We begin with a nanobody modelled against the helices of a phasin family protein from Bradyrhizobium. CDR2 lies on a largely hydrophobic patch, CDR3 covers a mixed nonpolar and charged surface, and CDR1 and the framework add polar contacts.

Here is the target: MKNQMVEVPRDVRELVAKTIDQTEKAFSFFFQQASLALPPSGDLALSFAEQNVATALEYARKLTAAHDMQEVVALQGDFLRKQIEHASKFMREFTPKP

And here is the starting binder: QVQLVESGGGLVQAGGSLRLSCAASGSILAQNAVGWYRQAPGKQRELVAAISVFGITKYGDFVKGRFTISRGNAKNTVYLQMNSLSVEDTAVYYCAANLYMYSRGDPAYWGQGTQVTVSS

This is the structural model for those sequences.
Amino acid sequence: MKNQMVEVPRDVRELVAKTIDQTEKAFSFFFQQASLALPPSGDLALSFAEQNVATALEYARKLTAAHDMQEVVALQGDFLRKQIEHASKFMREFTPKP
Amino acid sequence: QVQLVESGGGLVQAGGSLRLSCAASGSILAQNAVGWYRQAPGKQRELVAAISVFGITKYGDFVKGRFTISRGNAKNTVYLQMNSLSVEDTAVYYCAANLYMYSRGDPAYWGQGTQVTVSS
Repeated sequence: MKNQMVEVPRDVRELVAKTIDQTEKAFSFFFQQASLALPPSGDLALSFAEQNVATALEYARKLTAAHDMQEVVALQGDFLRKQIEHASKFMREFTPKP
Repeated sequence: QVQLVESGGGLVQAGGSLRLSCAASGSILAQNAVGWYRQAPGKQRELVAAISVFGITKYGDFVKGRFTISRGNAKNTVYLQMNSLSVEDTAVYYCAANLYMYSRGDPAYWGQGTQVTVSS
């Protein structure tokens, strides 16, 4: 089996990419509506949610373009690192300093 | 160490326009909220404009519709179009990323700054 060829056909990759784009548009609409409806006190939580959704969507896009397992492992590491970074920043912004 | 690179600053006559650009390698700007801040001598750094990952914008009260923040098509470049400039807009302008919109905390990434000078 071709380990470097864990690839989907071009047509399927294009369909998945379109699905990701439509999902992004739906979240964009949702976040824009939420920003109008929420008071400024919700800005921290909204910003955190936006950042996480954007990172997940970018990760999904990069996975559809990956050509081998080395790329997949690198993308997973990058994604986990970004999740830790986002969570750490959120905790610092939410928690008073000692 | 990630560096954001500002460009487009300079000297401009009052009433004129400038367009600032911010770029970084990788996807830092595409995956984060981005803000333009400014600091005039002897003053505190203040938010000029911010744009979220999904395109929600916010502006400092002093902007009054004169400035527009936007993202480039590839989302790895962020622009600040500044129109109707006055002497009070003279400052060093900084690009910053990984901010919460109008949060009290510091953005995680900062540029070196670009000088904007408005002459009367």

All structures and outcomes here are computed, with a prediction rather than an assay deciding each comparison. Numbering runs sequentially along each chain, not by an antibody scheme. Every edit is to the binder, and each mutant is made from, and compared with, the best design so far, which we call the parent.

First we try Met101Leu in CDR3, where the methionine makes a backbone hydrogen bond to target Ser47. Predicted binding holds about steady, and we keep the parent. Leucine only grazes Ser47, which suggests that this contact contributes little.

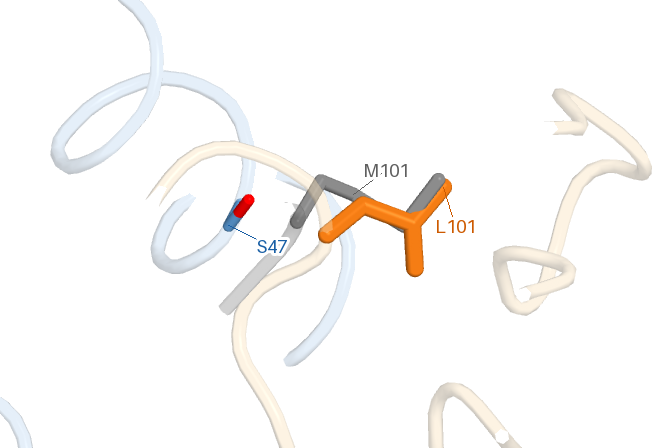
Met101Leu beside target Ser47, with the old side chain in gray, the new one in orange and target residues in blue. Here and below, any dashes link polar atoms that lie close in one sampled model; the description keeps to bonds found in a majority of the models.

Gly105Lys replaces a CDR3 glycine whose backbone bonds to target Glu93. The complex is predicted to form far less readily. The mutant has no reliable pose to inspect, but the loop may need glycine's flexibility or small size.

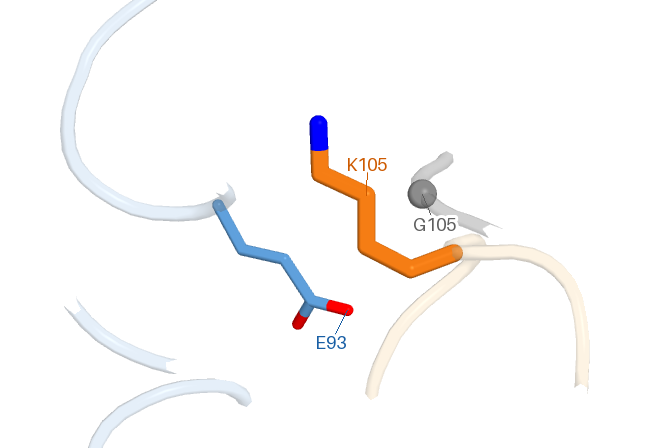
Gly105Lys, shown with target Glu93.

Now take Ile56Phe + Asp106Tyr. Ile56 in CDR2 rests on target Phe31, Gln32 and Ser35, while Asp106 in CDR3 makes a backbone bond to target Lys89. Computed affinity decreases, and the placement becomes uncertain. Either new ring could crowd the interface.

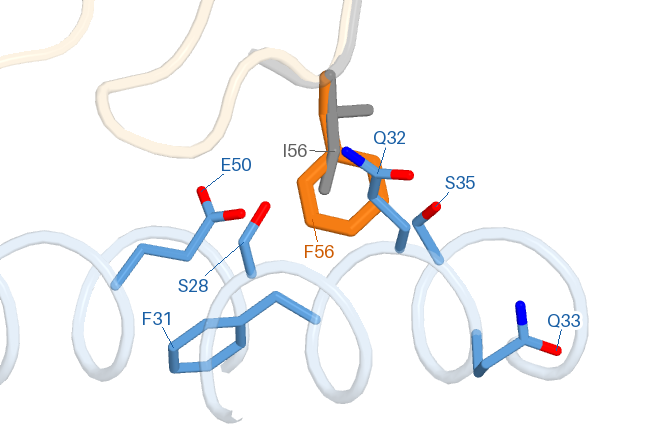
Ile56Phe laid onto the parent's pose, near target Phe31, Gln32 and Ser35.

Pro107Ala changes a CDR3 residue with no lasting target contact. This mutant is expected to bind about as strongly, so the parent stays. Binder Asn98 loses its hydrogen bonds to target Gln51 and Lys89, and binder Asp106 loses its bond to Lys89. Apparently those bonds are dispensable.

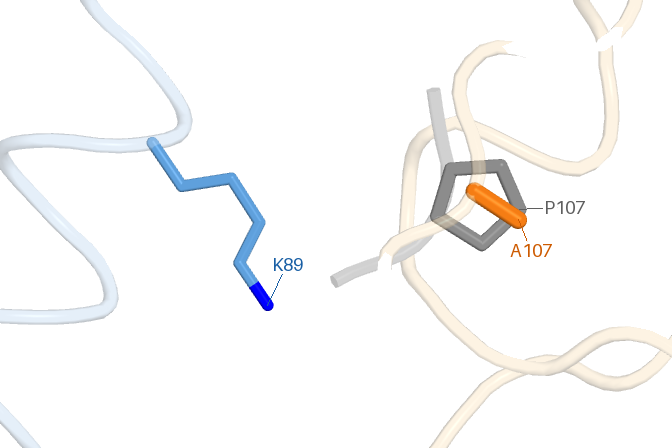
Pro107Ala, shown with target Lys89.

Next comes Gln31Glu + Tyr100Val. Gln31 in CDR1 touches target Glu58 and hydrogen bonds to Lys82; Tyr100 in CDR3 lies against target Leu44, Ser47, Phe48, Lys89, Phe90 and Glu93. By prediction, the mutant may well bind much as before, and neither edit is kept. The glutamate forms a salt bridge with target Lys82, valine reaches only Lys89 and Glu93, and binder Phe54 gains a backbone bond to target Glu50. Those gains may offset the lost packing.

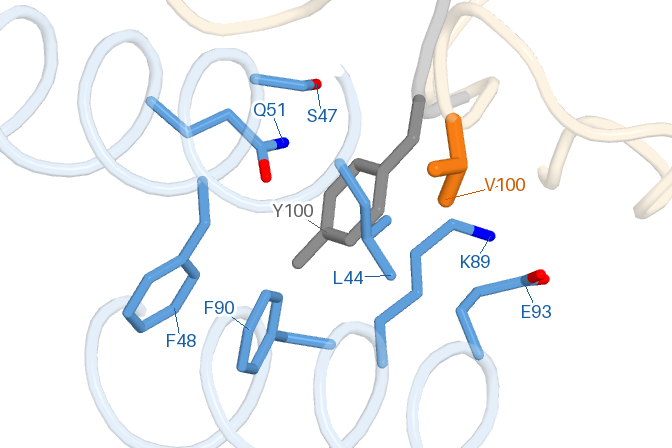
Tyr100Val among target Leu44, Phe48, Lys89, Phe90 and Glu93.

We then try Phe54Leu + Asn98Thr. Phe54 in CDR2 nestles among target Phe27, Ser28, Phe31, Glu50, Val53, Ala54 and Leu57, and Asn98 in CDR3 bonds to target Gln51 and Lys89. Modelled binding drops, with no dependable pose. Leucine may underfill the hydrophobic patch, though we cannot separate its effect from the threonine's.

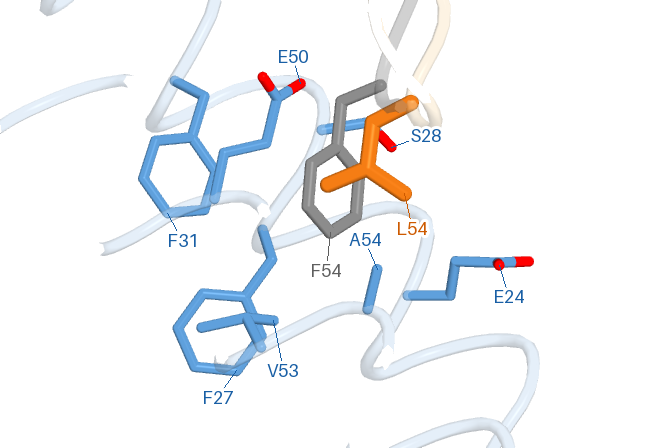
Phe54Leu among target Phe27, Phe31, Val53 and Ala54.

Ser27Tyr + Ile56Met alters a CDR1 serine that just brushes target Glu58 and Lys62, along with the isoleucine on target Phe31. We predict that this complex forms much less readily. Its geometry is unresolved; tyrosine's bulk or the loss of isoleucine's branched shape could be responsible.

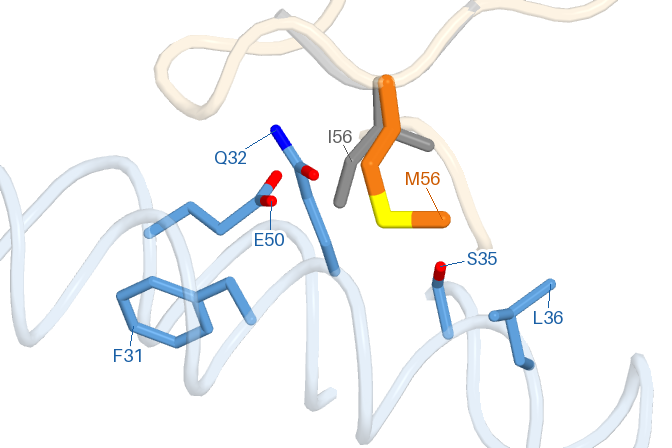
Ile56Met laid onto the parent's pose, near target Phe31, Gln32, Ser35 and Leu36.

Tyr100Lys returns to the ring lying against target Leu44, Phe48 and Phe90. Predicted affinity decreases sharply, and no clear pose emerges. A positive charge probably sits poorly among these nonpolar groups and beside target Lys89.

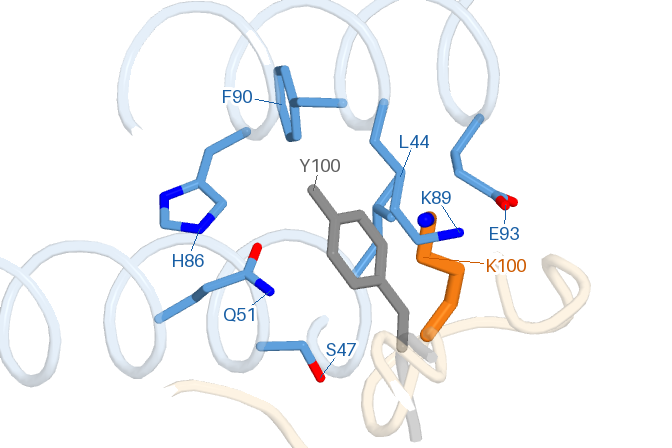
Tyr100Lys laid onto the parent's pose, near target Leu44, Lys89 and Phe90.

Tyr100Thr puts a small polar residue on that same surface. The mutant is expected to bind less strongly, and it cannot be placed with confidence. Threonine likely offers too little nonpolar contact. The similarly shaped valine is tolerated, but it is more hydrophobic and comes with a second edit.

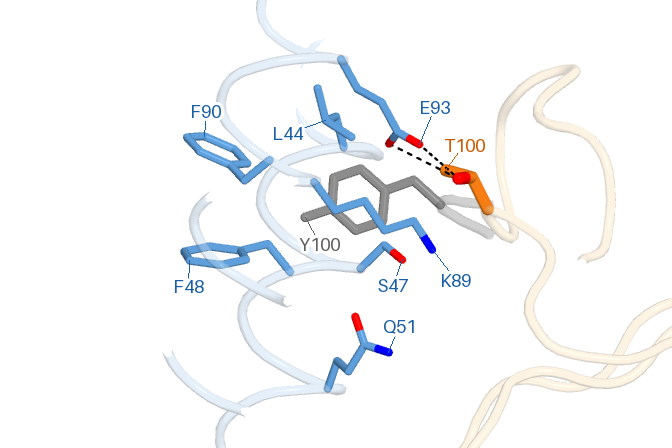
Tyr100Thr among target Leu44, Phe48, Lys89 and Phe90.

Gln31Asn + Ser52Phe changes the glutamine bonded to target Lys82 and a CDR2 serine bonded to target Glu50. With this pair, the binder is predicted to bind less avidly. We have no trustworthy pose, but phenylalanine lacks serine's hydroxyl, and the shorter asparagine might not reach its partner.

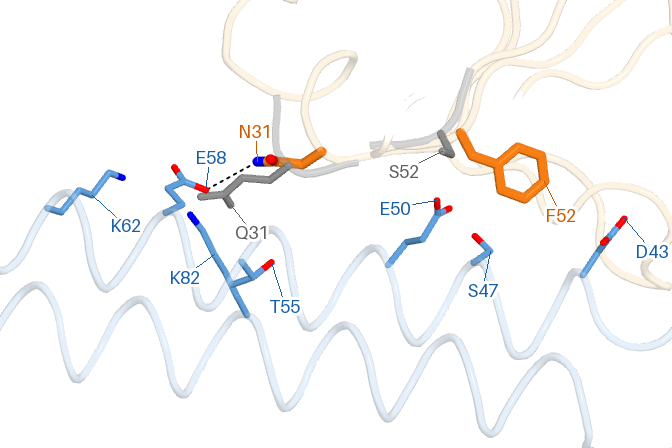
Gln31Asn + Ser52Phe, with target Ser47, Glu50, Glu58 and Lys82.

We try Ile56Ala + Gly105Lys, revisiting the packing on target Phe31 and the backbone bond to target Glu93. Computed binding drops, and the pose is again unsettled. The lysine is a likely contributor, although the contacts do not explain why the pair loses less than Gly105Lys alone.

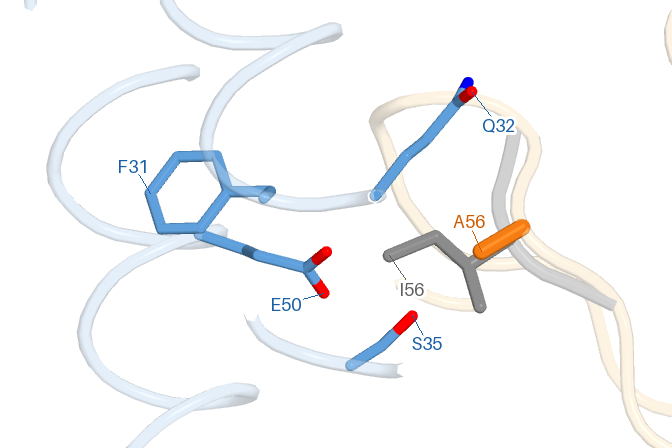
Ile56Ala laid onto the parent's pose, near target Phe31, Gln32 and Ser35.

Ser52Ala removes just the hydroxyl that bonds to target Glu50. The complex is expected to form far less readily, and no convincing arrangement appears. So large an effect from so small a change suggests that this hydroxyl helps anchor CDR2.

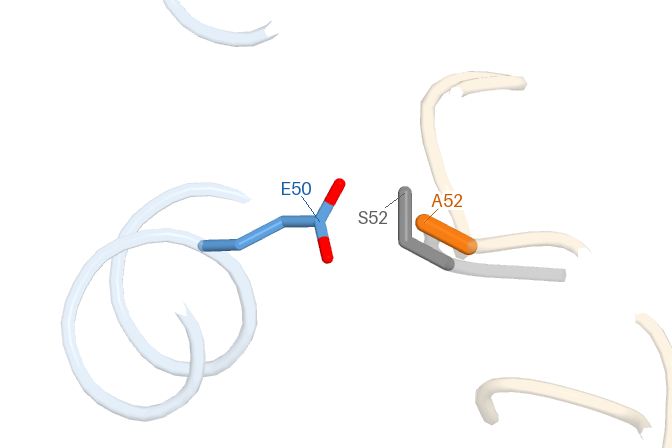
Ser52Ala beside target Glu50.

Asn32Leu replaces a CDR1 asparagine that hydrogen bonds to target Gln51. Predicted affinity increases, and this mutant becomes the parent. Leucine itself hardly meets Gln51, but binder Gln31 now makes a backbone bond to it. Binder Phe54 gains a backbone bond to target Glu50, binder Val53 moves from target Ala54 to Glu50, and binder Asn98 loses its bonds to target Gln51 and Lys89. The benefit seems indirect, perhaps from the loops settling differently.

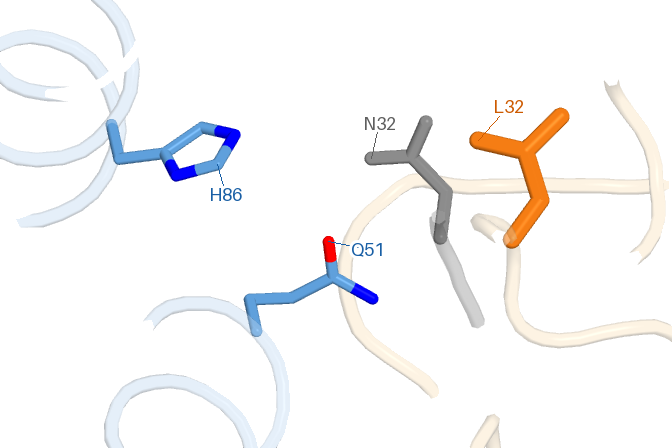
Asn32Leu, with target Gln51 and His86.

Now consider Tyr100Phe + Ala108Asp. In this parent, the tyrosine also touches target Gln51 and bonds to the backbone of His86, while Ala108 in CDR3 has no persistent contact. The mutant is predicted to bind more strongly, and we carry both edits forward. Phenylalanine gives up target His86 and Glu93 but keeps the nonpolar packing, and the aspartate forms a salt bridge with target Lys89. The charge pair, the more hydrophobic ring or both could explain the gain.

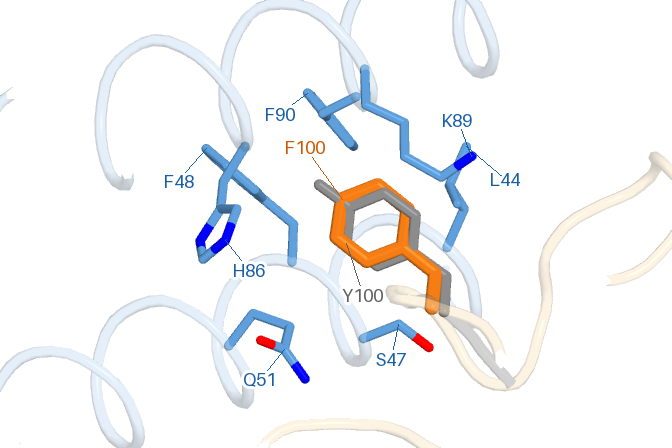
Tyr100Phe among target Leu44, Phe48, His86, Lys89 and Phe90.

Ser52Asn swaps the hydroxyl bonded to target Glu50 for an amide. With it, the binder is expected to bind far less avidly. Asparagine still bonds to Glu50, but the pose shifts: binder Val53 loses its packing there, Phe54 its backbone bond there, and Ile56 its contact with target Ser35. Serine's small size appears to matter alongside its hydrogen bond.

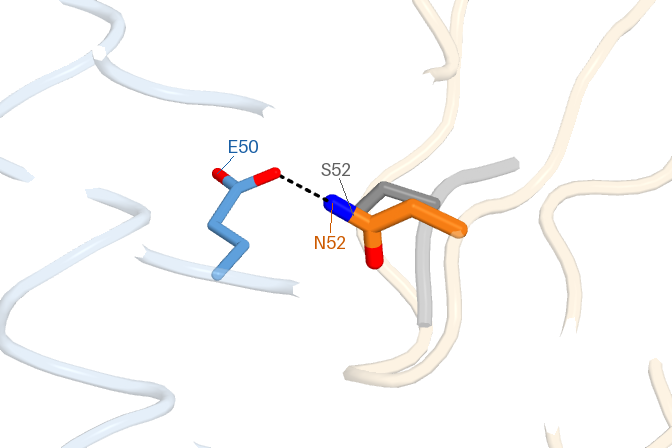
Ser52Asn beside target Glu50.

We try Val53Leu, at the CDR2 valine resting on target Glu50. Modelled binding is essentially unchanged, and the parent stays. Leucine leans on target Gln51 and Ala54 instead, probably an even trade.

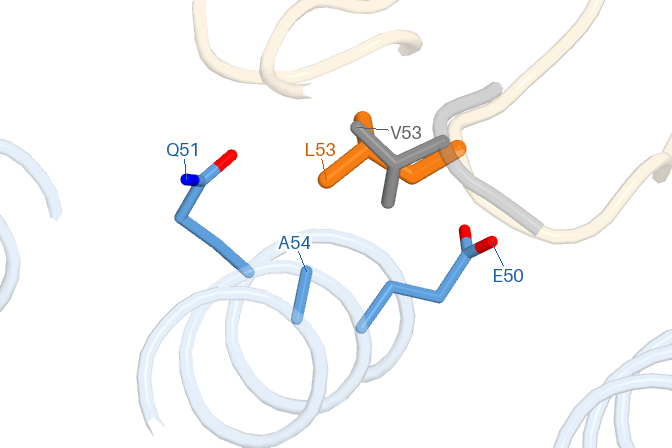
Val53Leu, with target Glu50, Gln51 and Ala54.

Phe54Trp + Tyr102Trp enlarges two rings. Phe54 fills the patch around target Phe27 and Phe31, with backbone bonds to Ser28 and Glu50; Tyr102 in CDR3 touches target Asp43 and makes a backbone bond to Ser47. The complex is predicted to form much less readily. Trp102 keeps the old contacts, and Trp54 keeps the packing but hydrogen bonds only to the backbone of target Glu50. Binder Gln31 gains a bond to target Lys82, while binder Ser52 loses its bond to Glu50. That loss is a plausible cause, though neither edit is tested alone.

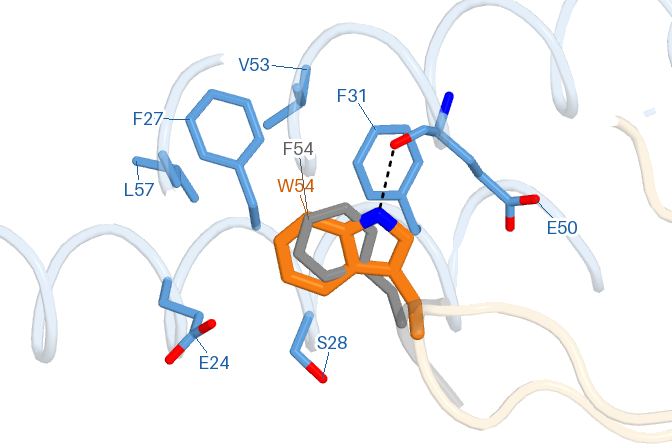
Phe54Trp among target Phe27, Phe31, Glu50 and Leu57.

Our best design, then, carries Asn32Leu + Tyr100Phe + Ala108Asp. Its predicted binding ranks far above the start's, with moderate confidence in the modelled interface.

Here is its sequence: QVQLVESGGGLVQAGGSLRLSCAASGSILAQLAVGWYRQAPGKQRELVAAISVFGITKYGDFVKGRFTISRGNAKNTVYLQMNSLSVEDTAVYYCAANLFMYSRGDPDYWGQGTQVTVSS

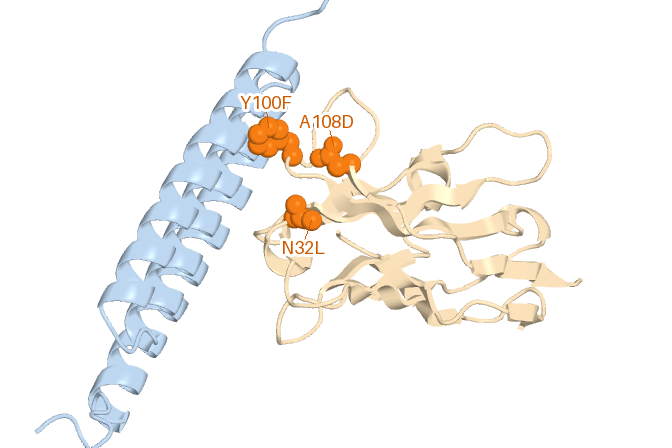
The whole final complex, with the target in pale blue, the binder in pale orange and the side chains that differ from the start as orange spheres.

So what does this target want? The predictions favor two aromatic anchors on the binder: Phe54 against target Phe27, Phe31 and Leu57, and Phe100 against target Leu44, Phe48 and Phe90. Around them, they favor a small hydroxyl at binder position 52 for target Glu50, leucine at 32 and glycine at 105. They also support isoleucine at 56 and an aspartate at 108 facing target Lys89, though only through paired edits. Binder positions 53, 101 and 107 tolerate the modest nonpolar swaps we see here. The predictions argue against lysine or threonine at 100, lysine at 105, tryptophans at 54 and 102 together, and either trimming or enlarging Ser52.